# Mutating a minibinder against HchA

The target was the protein/nucleic acid deglycase HchA.

Target sequence: MSKKVLLVSTSSPEMNGHPTGLWLEELAEPFHIFKENELEVQIVSIQGGTVPIDKNSIPEGVPAQYQDVYELLQDTKALTDVNPADYDGIFFAGGHGPMIDFASNQLVADAILAVSDKNGAIGAVCHGVSAFVDVKDQNGKSFIEGKKITGFTNEEEEAVQLTSKVPFLLETKLREQGAAFEKGDAFAPFAVVDGQIITGQNPGSSAETARLFVKTIA

Starting binder: QRRRTREEREERERYRRRALIYAIAYIKNAIEEHEEDGDGEDEEEFIEKALKMLSKFAKILERFR

This is the structural model for those sequences.
Amino acid sequence: MSKKVLLVSTSSPEMNGHPTGLWLEELAEPFHIFKENELEVQIVSIQGGTVPIDKNSIPEGVPAQYQDVYELLQDTKALTDVNPADYDGIFFAGGHGPMIDFASNQLVADAILAVSDKNGAIGAVCHGVSAFVDVKDQNGKSFIEGKKITGFTNEEEEAVQLTSKVPFLLETKLREQGAAFEKGDAFAPFAVVDGQIITGQNPGSSAETARLFVKTIA
Amino acid sequence: QRRRTREEREERERYRRRALIYAIAYIKNAIEEHEEDGDGEDEEEFIEKALKMLSKFAKILERFR
Repeated sequence: MSKKVLLVSTSSPEMNGHPTGLWLEELAEPFHIFKENELEVQIVSIQGGTVPIDKNSIPEGVPAQYQDVYELLQDTKALTDVNPADYDGIFFAGGHGPMIDFASNQLVADAILAVSDKNGAIGAVCHGVSAFVDVKDQNGKSFIEGKKITGFTNEEEEAVQLTSKVPFLLETKLREQGAAFEKGDAFAPFAVVDGQIITGQNPGSSAETARLFVKTIA
Repeated sequence: QRRRTREEREERERYRRRALIYAIAYIKNAIEEHEEDGDGEDEEEFIEKALKMLSKFAKILERFR
């Protein structure tokens, strides 16, 4: 039977007045890679409906190779419309929207734990790694304690001049919550695997993170 | 001096192009926001913001010479 993957997008079109949303590549590349590897993929967004796209991810408009995914993103199921325990993996795409609606969200935390409890694959890229913030087991232990994790770095946040706009610095928060945070050079592809957890640093890490996720879920 | 393999050189070039694409996208968006904001962000604030972005990306690109 084919493995089933829940592919999660933000629904937030802004972050503290800064227009944002989903970074299109970070969902579209995993979608294609998962489909090419015969995974069943269910796209959801936090609120359902139309997914807001960060304009910086499509500076020349939606690329032709992503038109299929873009069309699917016009009307998505909400995370509450699915049962995460039915899935063998969950993957969180980024953009700055996740800083608003993934981080410290109990619905997101419950989804992660449901998949983790059946030894499923847990993936995230860029600010999608904010999905891990404040995720705790029933004993209050951080989900990421001692885990090798990457995500959008403080240097990258400063380069795009959003350090003062983010509700918190992602790299710093993950370190504070116990992650063994790892990083490569700013905007270079970089992804890490630690057991069932697969994370990628930035938009350019999308494909590699997805490939490592496929290897882990198999 | 360690020489880079062909694969390492090609990866470095793709990565530099990606960093440049991000710089262009973010600066373009900053210009659009400034034009839309009218009276909210003065010209000196905009120029300083744009120069900071250029400086940060330039430093990133230099690491990969």

Every structure and every shift in binding described here was computed, not measured.

## Variant 1: A25S/N29Q

The starting binder could not be placed reliably on the target, so Ala25 and Asn29, in its first helix, had no assignable contacts. The A25S/N29Q form was predicted to grip the target more tightly, and it became the baseline.

Ser25 and Gln29 both hydrogen-bonded to target Asn56, and Gln29 also bonded to the backbone of target Pro19. A new hydroxyl and a longer amide, one helical turn apart, probably anchored the helix, though their contributions could not be separated.

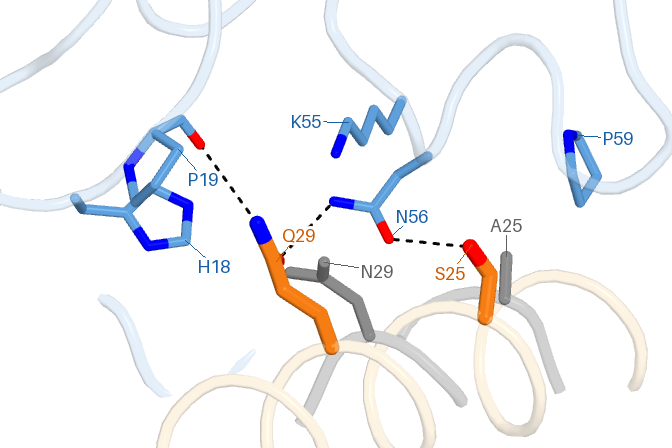
A25S/N29Q, with old side chains in gray, new ones in orange and target residues, including Pro19 and Asn56, in blue. Dashes in these pictures mark polar contacts in a single prediction; only those that persist from model to model count as bonds in the text.

## Variant 2: K52L/F57Y

Consider K52L/F57Y, in the binder's second helix, where Lys52 lay against target Gln161 and Phe57 against target Ala159 and Phe187. The pair hurt predicted binding and was dropped.

Tyr57 kept those partners, but Leu52 had no stable contact. The binder shifted: its Arg12 reached target Pro189 and Glu208, while its Lys56, Ile60 and Phe64 lost packing. The added hydroxyl or the missing lysine may have unseated the second helix.

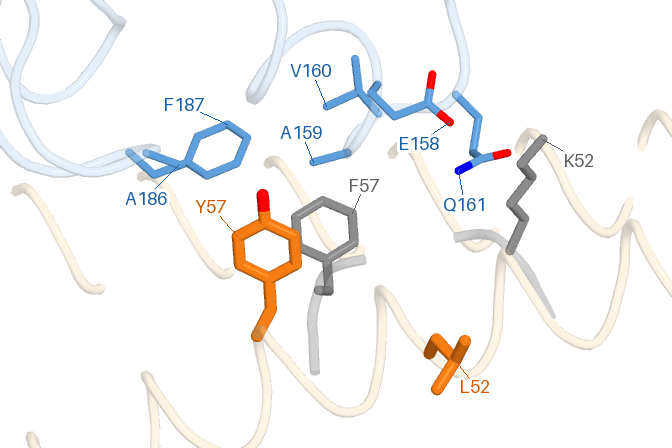
K52L/F57Y near target Ala159, Gln161 and Phe187.

## Variant 3: Q29H/F57L

Binder Gln29 bridged target Pro19 and Asn56, while binder Phe57 rested on target Ala159 and Phe187. Once Q29H/F57L was made, the binder was expected to grip far more loosely than the baseline, which stayed in place.

No reliable placement emerged. Histidine may not have reproduced glutamine's hydrogen-bond geometry, and leucine may have covered the nonpolar patch poorly.

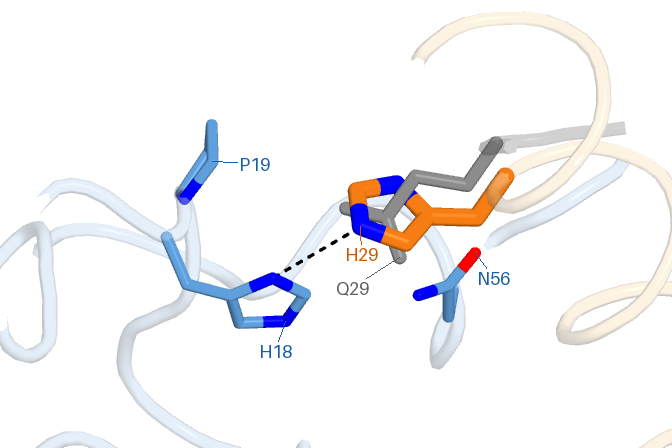
Q29H beside target His18, Pro19 and Asn56.

## Variant 4: Q29N/E33T

These mutations shortened the binder's bridging Gln29 and replaced its Glu33, which grazed target His18 and Pro19. The Q29N/E33T form was modelled as gripping less tightly and was set aside.

Asn29 touched target Asn56 without the former hydrogen bonds, and Thr33 made no lasting contact. Binder Ser25 gained contacts with target Pro59 and the Asn56 backbone, but these apparently could not compensate for an amide with less reach.

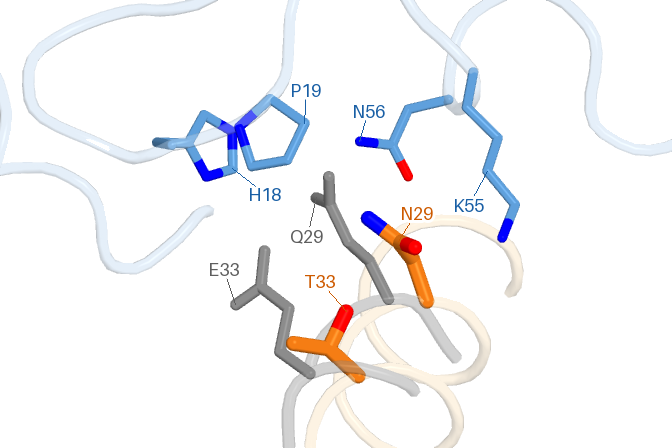
Q29N/E33T facing target His18, Pro19 and Asn56.

## Variant 5: K52Y/F57I

Next came K52Y/F57I, replacing the lysine against target Gln161 and the phenylalanine on target Ala159 and Phe187. It weakened computed binding, leaving the baseline unchanged.

The binder's position became uncertain. Branched isoleucine may have substituted poorly for a flat ring, although the bulky Tyr52 could also have been responsible.

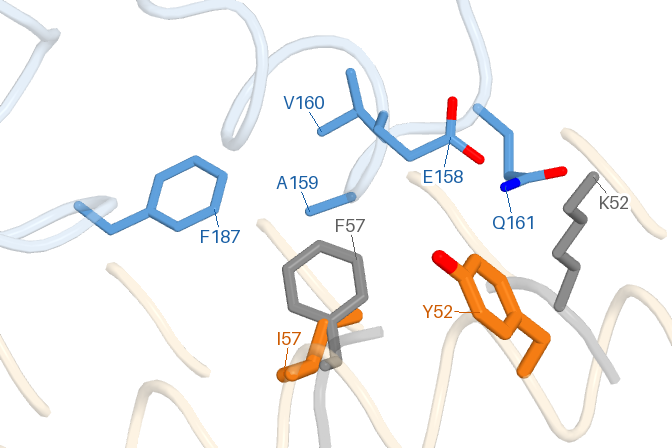
K52Y/F57I near target Ala159, Gln161 and Phe187.

## Variant 6: I21F/Q29K

In the binder's first helix, Ile21 brushed target Pro59, and Gln29 bonded to target Pro19 and Asn56. With I21F/Q29K in place, the predicted grip was far looser than the baseline's, and neither mutation was kept.

The complex had no dependable arrangement. Lysine can donate hydrogen bonds but, unlike glutamine, cannot accept them, which may have broken the bridge. Crowding by Phe21 was also possible.

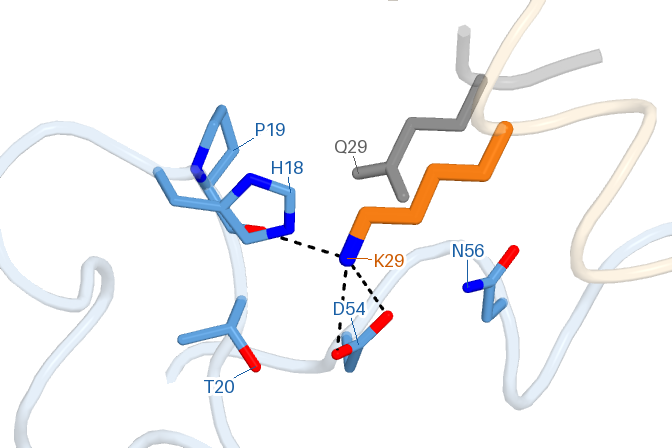
Q29K among target His18, Pro19, Asp54 and Asn56.

## Variant 7: E33A/K56G/F64K

On the binder, Glu33 skimmed target His18 and Pro19, Lys56 met target Glu158 and Ala159, and Phe64 met target Asp185 and Ala188. The E33A/K56G/F64K form was predicted to grip about as tightly as the baseline and was not adopted.

None of the new residues held a contact, while binder Glu11 gained one with target Pro189. The lost contacts were probably peripheral, or were offset by that gain.

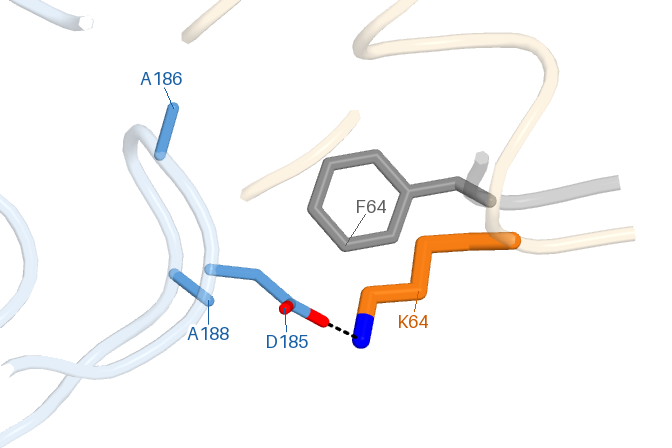
F64K near target Asp185, Ala186 and Ala188.

## Variant 8: R18S/K49E

Take R18S/K49E: binder Arg18 formed a salt bridge with target Glu25, and binder Lys49 only just reached target Gln161. The pair hurt modelled binding and was discarded.

No trustworthy placement remained. Losing the salt bridge was a plausible cause, since serine is short and uncharged, but the charge reversal at position 49 could have contributed.

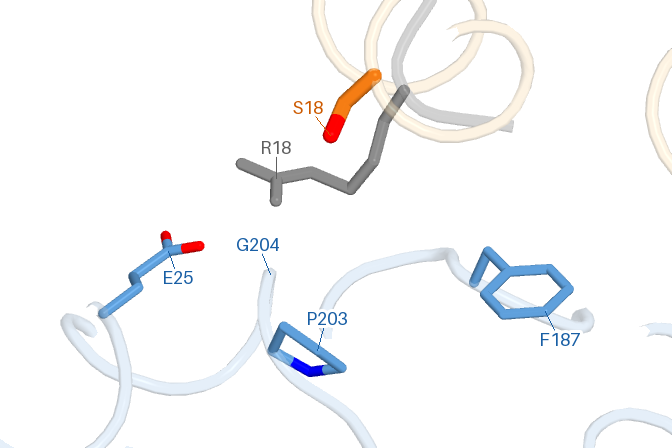
R18S near target Glu25, Pro203 and Gly204.

## Variant 9: Y15E/S25G

Binder Tyr15 covered target Ala188 and Pro189, and binder Ser25 bonded to target Asn56. Once Y15E/S25G was made, the computed grip was looser than that of the baseline, which was retained.

New contacts could not be assigned with confidence. Glutamate probably suited the nonpolar patch poorly, while glycine removed a hydroxyl and may have destabilized the first helix.

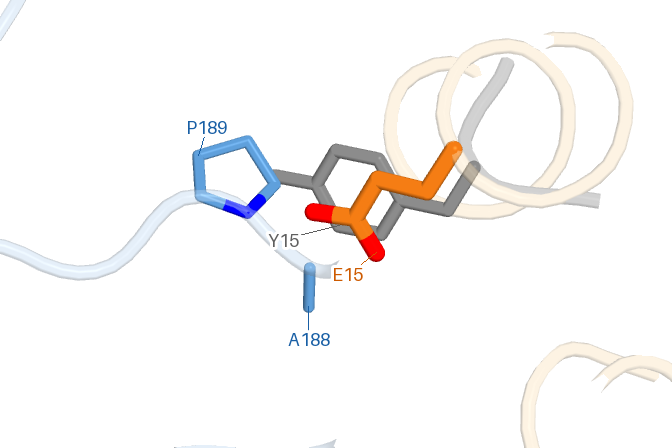
Y15E beside target Ala188 and Pro189.

## Variant 10: Y15I/L61A

Here binder Tyr15, on target Ala188 and Pro189, changed along with binder Leu61, which had no persistent target contact. The Y15I/L61A form was predicted to grip far more tightly and became the baseline.

Ile15 kept the same partners. Binder Glu11 now met target Pro189, and binder Glu33 hydrogen-bonded to target His18 and touched target Pro19. A compact hydrophobic side chain may have let the first helix settle along its length, although Ala61 could also have altered how the helices sat together.

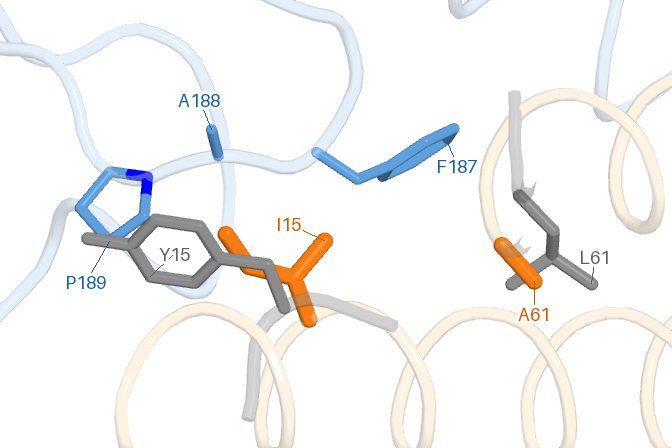
Y15I/L61A with target Phe187, Ala188 and Pro189.

## Variant 11: G38P/R65Q

G38P/R65Q concerned the binder's connecting loop and its last residue, neither regularly in touch with the target. It left predicted binding essentially unchanged and was not carried forward.

The replacements also made no stable contact. Binder Glu33 lost its packing against target Pro19, as did binder Met53 against target Val160, suggesting that these contacts mattered little.

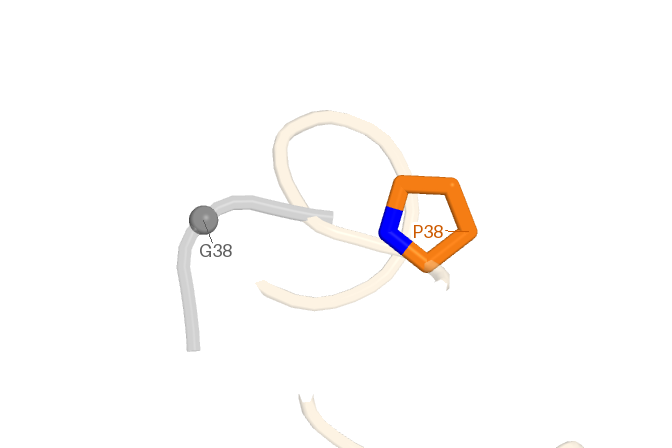
G38P, with the old binder laid onto the new pose and no target residue close enough to draw.

## Variant 12: Q29N/F57L

By now binder Gln29 touched target His18 as well as bonding to Pro19 and Asn56, and binder Phe57 covered target Ala159, Val160 and Phe187. After Q29N/F57L, the binder was expected to grip far more loosely, so the baseline stood.

No convincing placement was found. Asn29 had still allowed one in variant 4, hinting that losing the ring added to the damage, though the baselines differed.

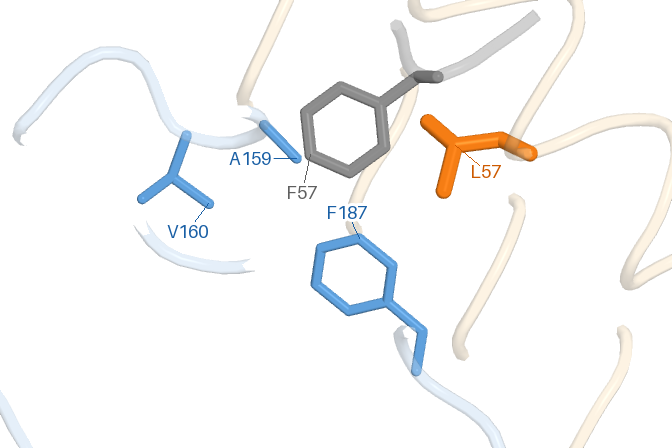
F57L beside target Ala159, Val160 and Phe187.

## Variant 13: A50V/M53I/A58S

In the binder's second helix, Met53 leaned on target Val160 and Gln161, while Ala50 and Ala58 had no consistent target partner. The A50V/M53I/A58S form gripped more tightly in the prediction and became the baseline.

Ile53 touched only target Gln161, and Val50 and Ser58 remained unengaged. The contacts did not explain the gain.

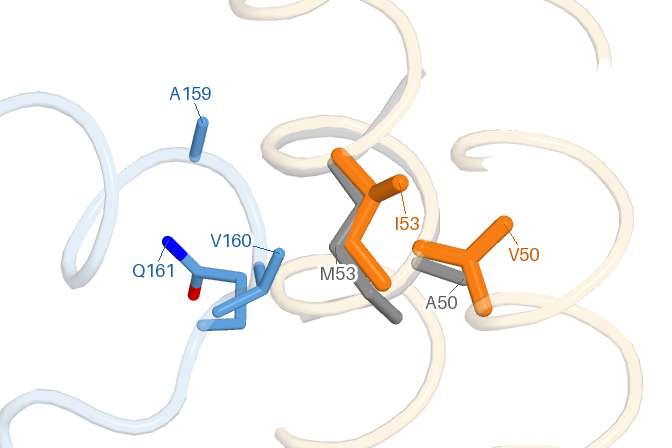
M53I and A50V with target Ala159, Val160 and Gln161.

## Variant 14: S25A/F57Y

Consider S25A/F57Y, which removed the hydroxyl bonded to target Asn56 and added one to the ring on target Ala159, Val160 and Phe187. It severely hurt computed binding and was dropped.

The binder no longer had a well-defined position. Because Tyr57 had permitted one on an earlier baseline, the missing serine hydrogen bond probably contributed.

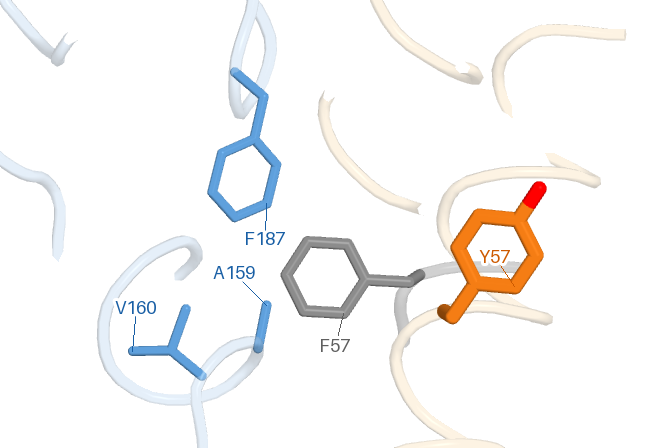
F57Y beside target Ala159, Val160 and Phe187.

## Variant 15: I21Y/E33V/I60W

On the binder, Ile21 rested on target Pro59, Glu33 bonded to target His18, and Ile60 lay against target Ala186 and Phe187. Once I21Y/E33V/I60W was made, the modelled grip was far looser, and the baseline was kept.

Tyr21 grazed target Glu60, and Val33 lost contact. Trp60 kept isoleucine's partners and bonded to the backbone of target Ala186, while binder Gln29 gained a bond to target His18. However, binder Glu11 and Arg63 lost their packing against target Pro189 and Asp185, respectively. The larger rings may have disturbed the fit, which, with the loss of Glu33, could have outweighed the new bonds.

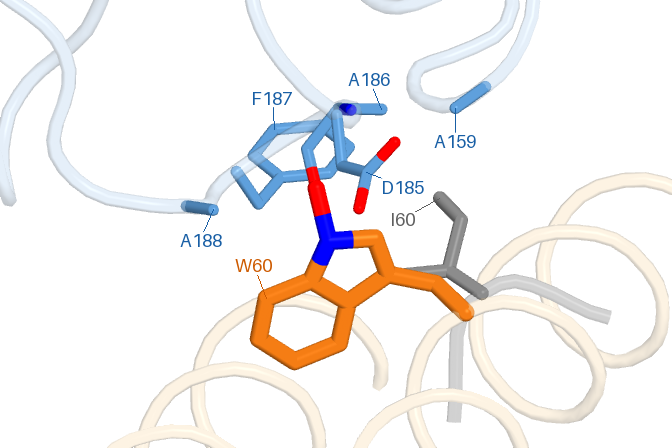
I60W near target Asp185, Ala186 and Phe187.

## Variant 16: I21R/K56A

Binder Ile21 sat against target Pro59, and binder Lys56 against target Ala159. The I21R/K56A form was predicted to grip about as tightly as the baseline and was not adopted.

Arg21 only brushed target Glu60, while Ala56 still reached target Ala159. Neither original side chain seemed essential.

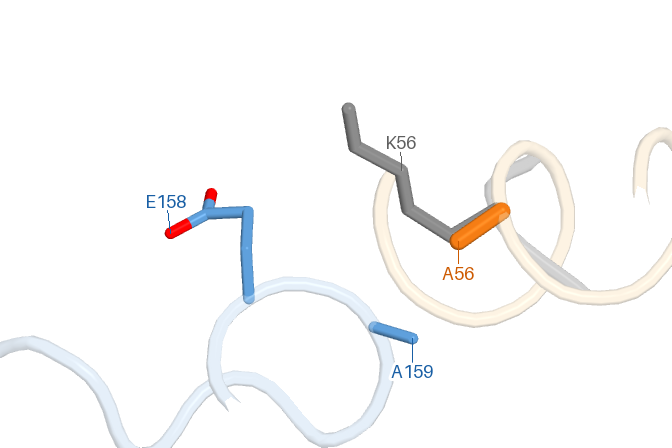
K56A beside target Glu158 and Ala159.

## Variant 17: K59E/E62A

Now take K59E/E62A, at positions in the binder's second helix that lacked lasting target contacts. It made no appreciable difference to expected binding, and the baseline remained.

Neither new residue engaged the target, which probably explained the tolerance. Binder Arg63 lost its packing against target Asp185 at little apparent cost.

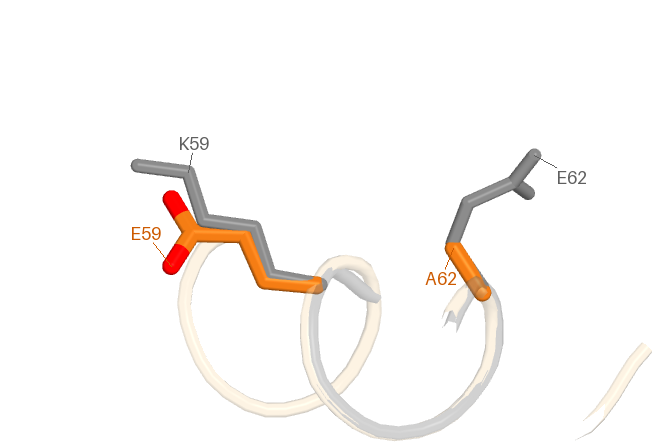
K59E/E62A, with no target residue close enough to draw.

## Variant 18: I15L/K56D/F57D

On the binder, Ile15 met target Ala188 and Pro189, Lys56 met target Ala159, and Phe57 covered target Ala159, Val160 and Phe187. With I15L/K56D/F57D made, the predicted grip was far looser than the baseline's, and the variant was discarded.

The binder could not be positioned reliably. Asp57 likely paid a heavy price for bringing charge to a hydrophobic patch, though the other mutations may have shared the blame.

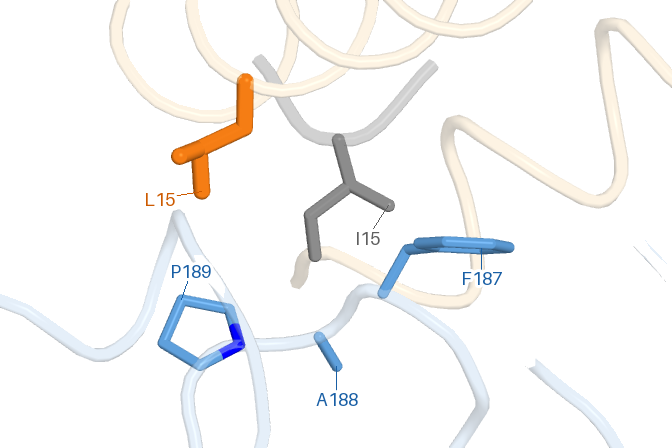
I15L near target Phe187, Ala188 and Pro189.

## The final design

The best design was variant 13, carrying Y15I/A25S/N29Q/A50V/M53I/A58S/L61A. It was predicted to bind far better than the starting binder, with a confidently modelled interface.

Final sequence: QRRRTREEREERERIRRRALIYAISYIKQAIEEHEEDGDGEDEEEFIEKVLKILSKFSKIAERFR

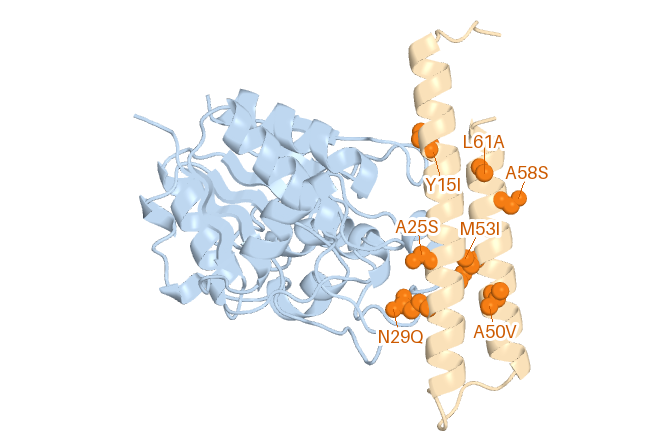
The final complex, with the target in pale blue, the binder in pale orange and side chains that differ from the start as orange spheres.

## What HchA wants from a binder

On the binder's first helix, the predictions favored polar groups with the appropriate reach: Ser25 and Gln29 for target Asn56 and the Pro19 backbone, and Arg18 for a salt bridge to target Glu25. They also favored compact, hydrophobic Ile15 against target Ala188 and Pro189, introduced together with binder Ala61. Binder Tyr22 and Tyr26 both lay against target Trp23 but were never varied.

On the second helix, they favored Phe57 over target Ala159, Val160 and Phe187, flanked by binder Ile53 and Ile60. Binder positions 56, 59, 62 and 64 appeared more forgiving.

The predictions argued against shortening or replacing binder Gln29, removing the Ser25 hydroxyl or the Arg18 charge, placing acids on the nonpolar patches, and exchanging Phe57 even for tyrosine or leucine. Since mutations always came in groups, each single-position preference remains an inference.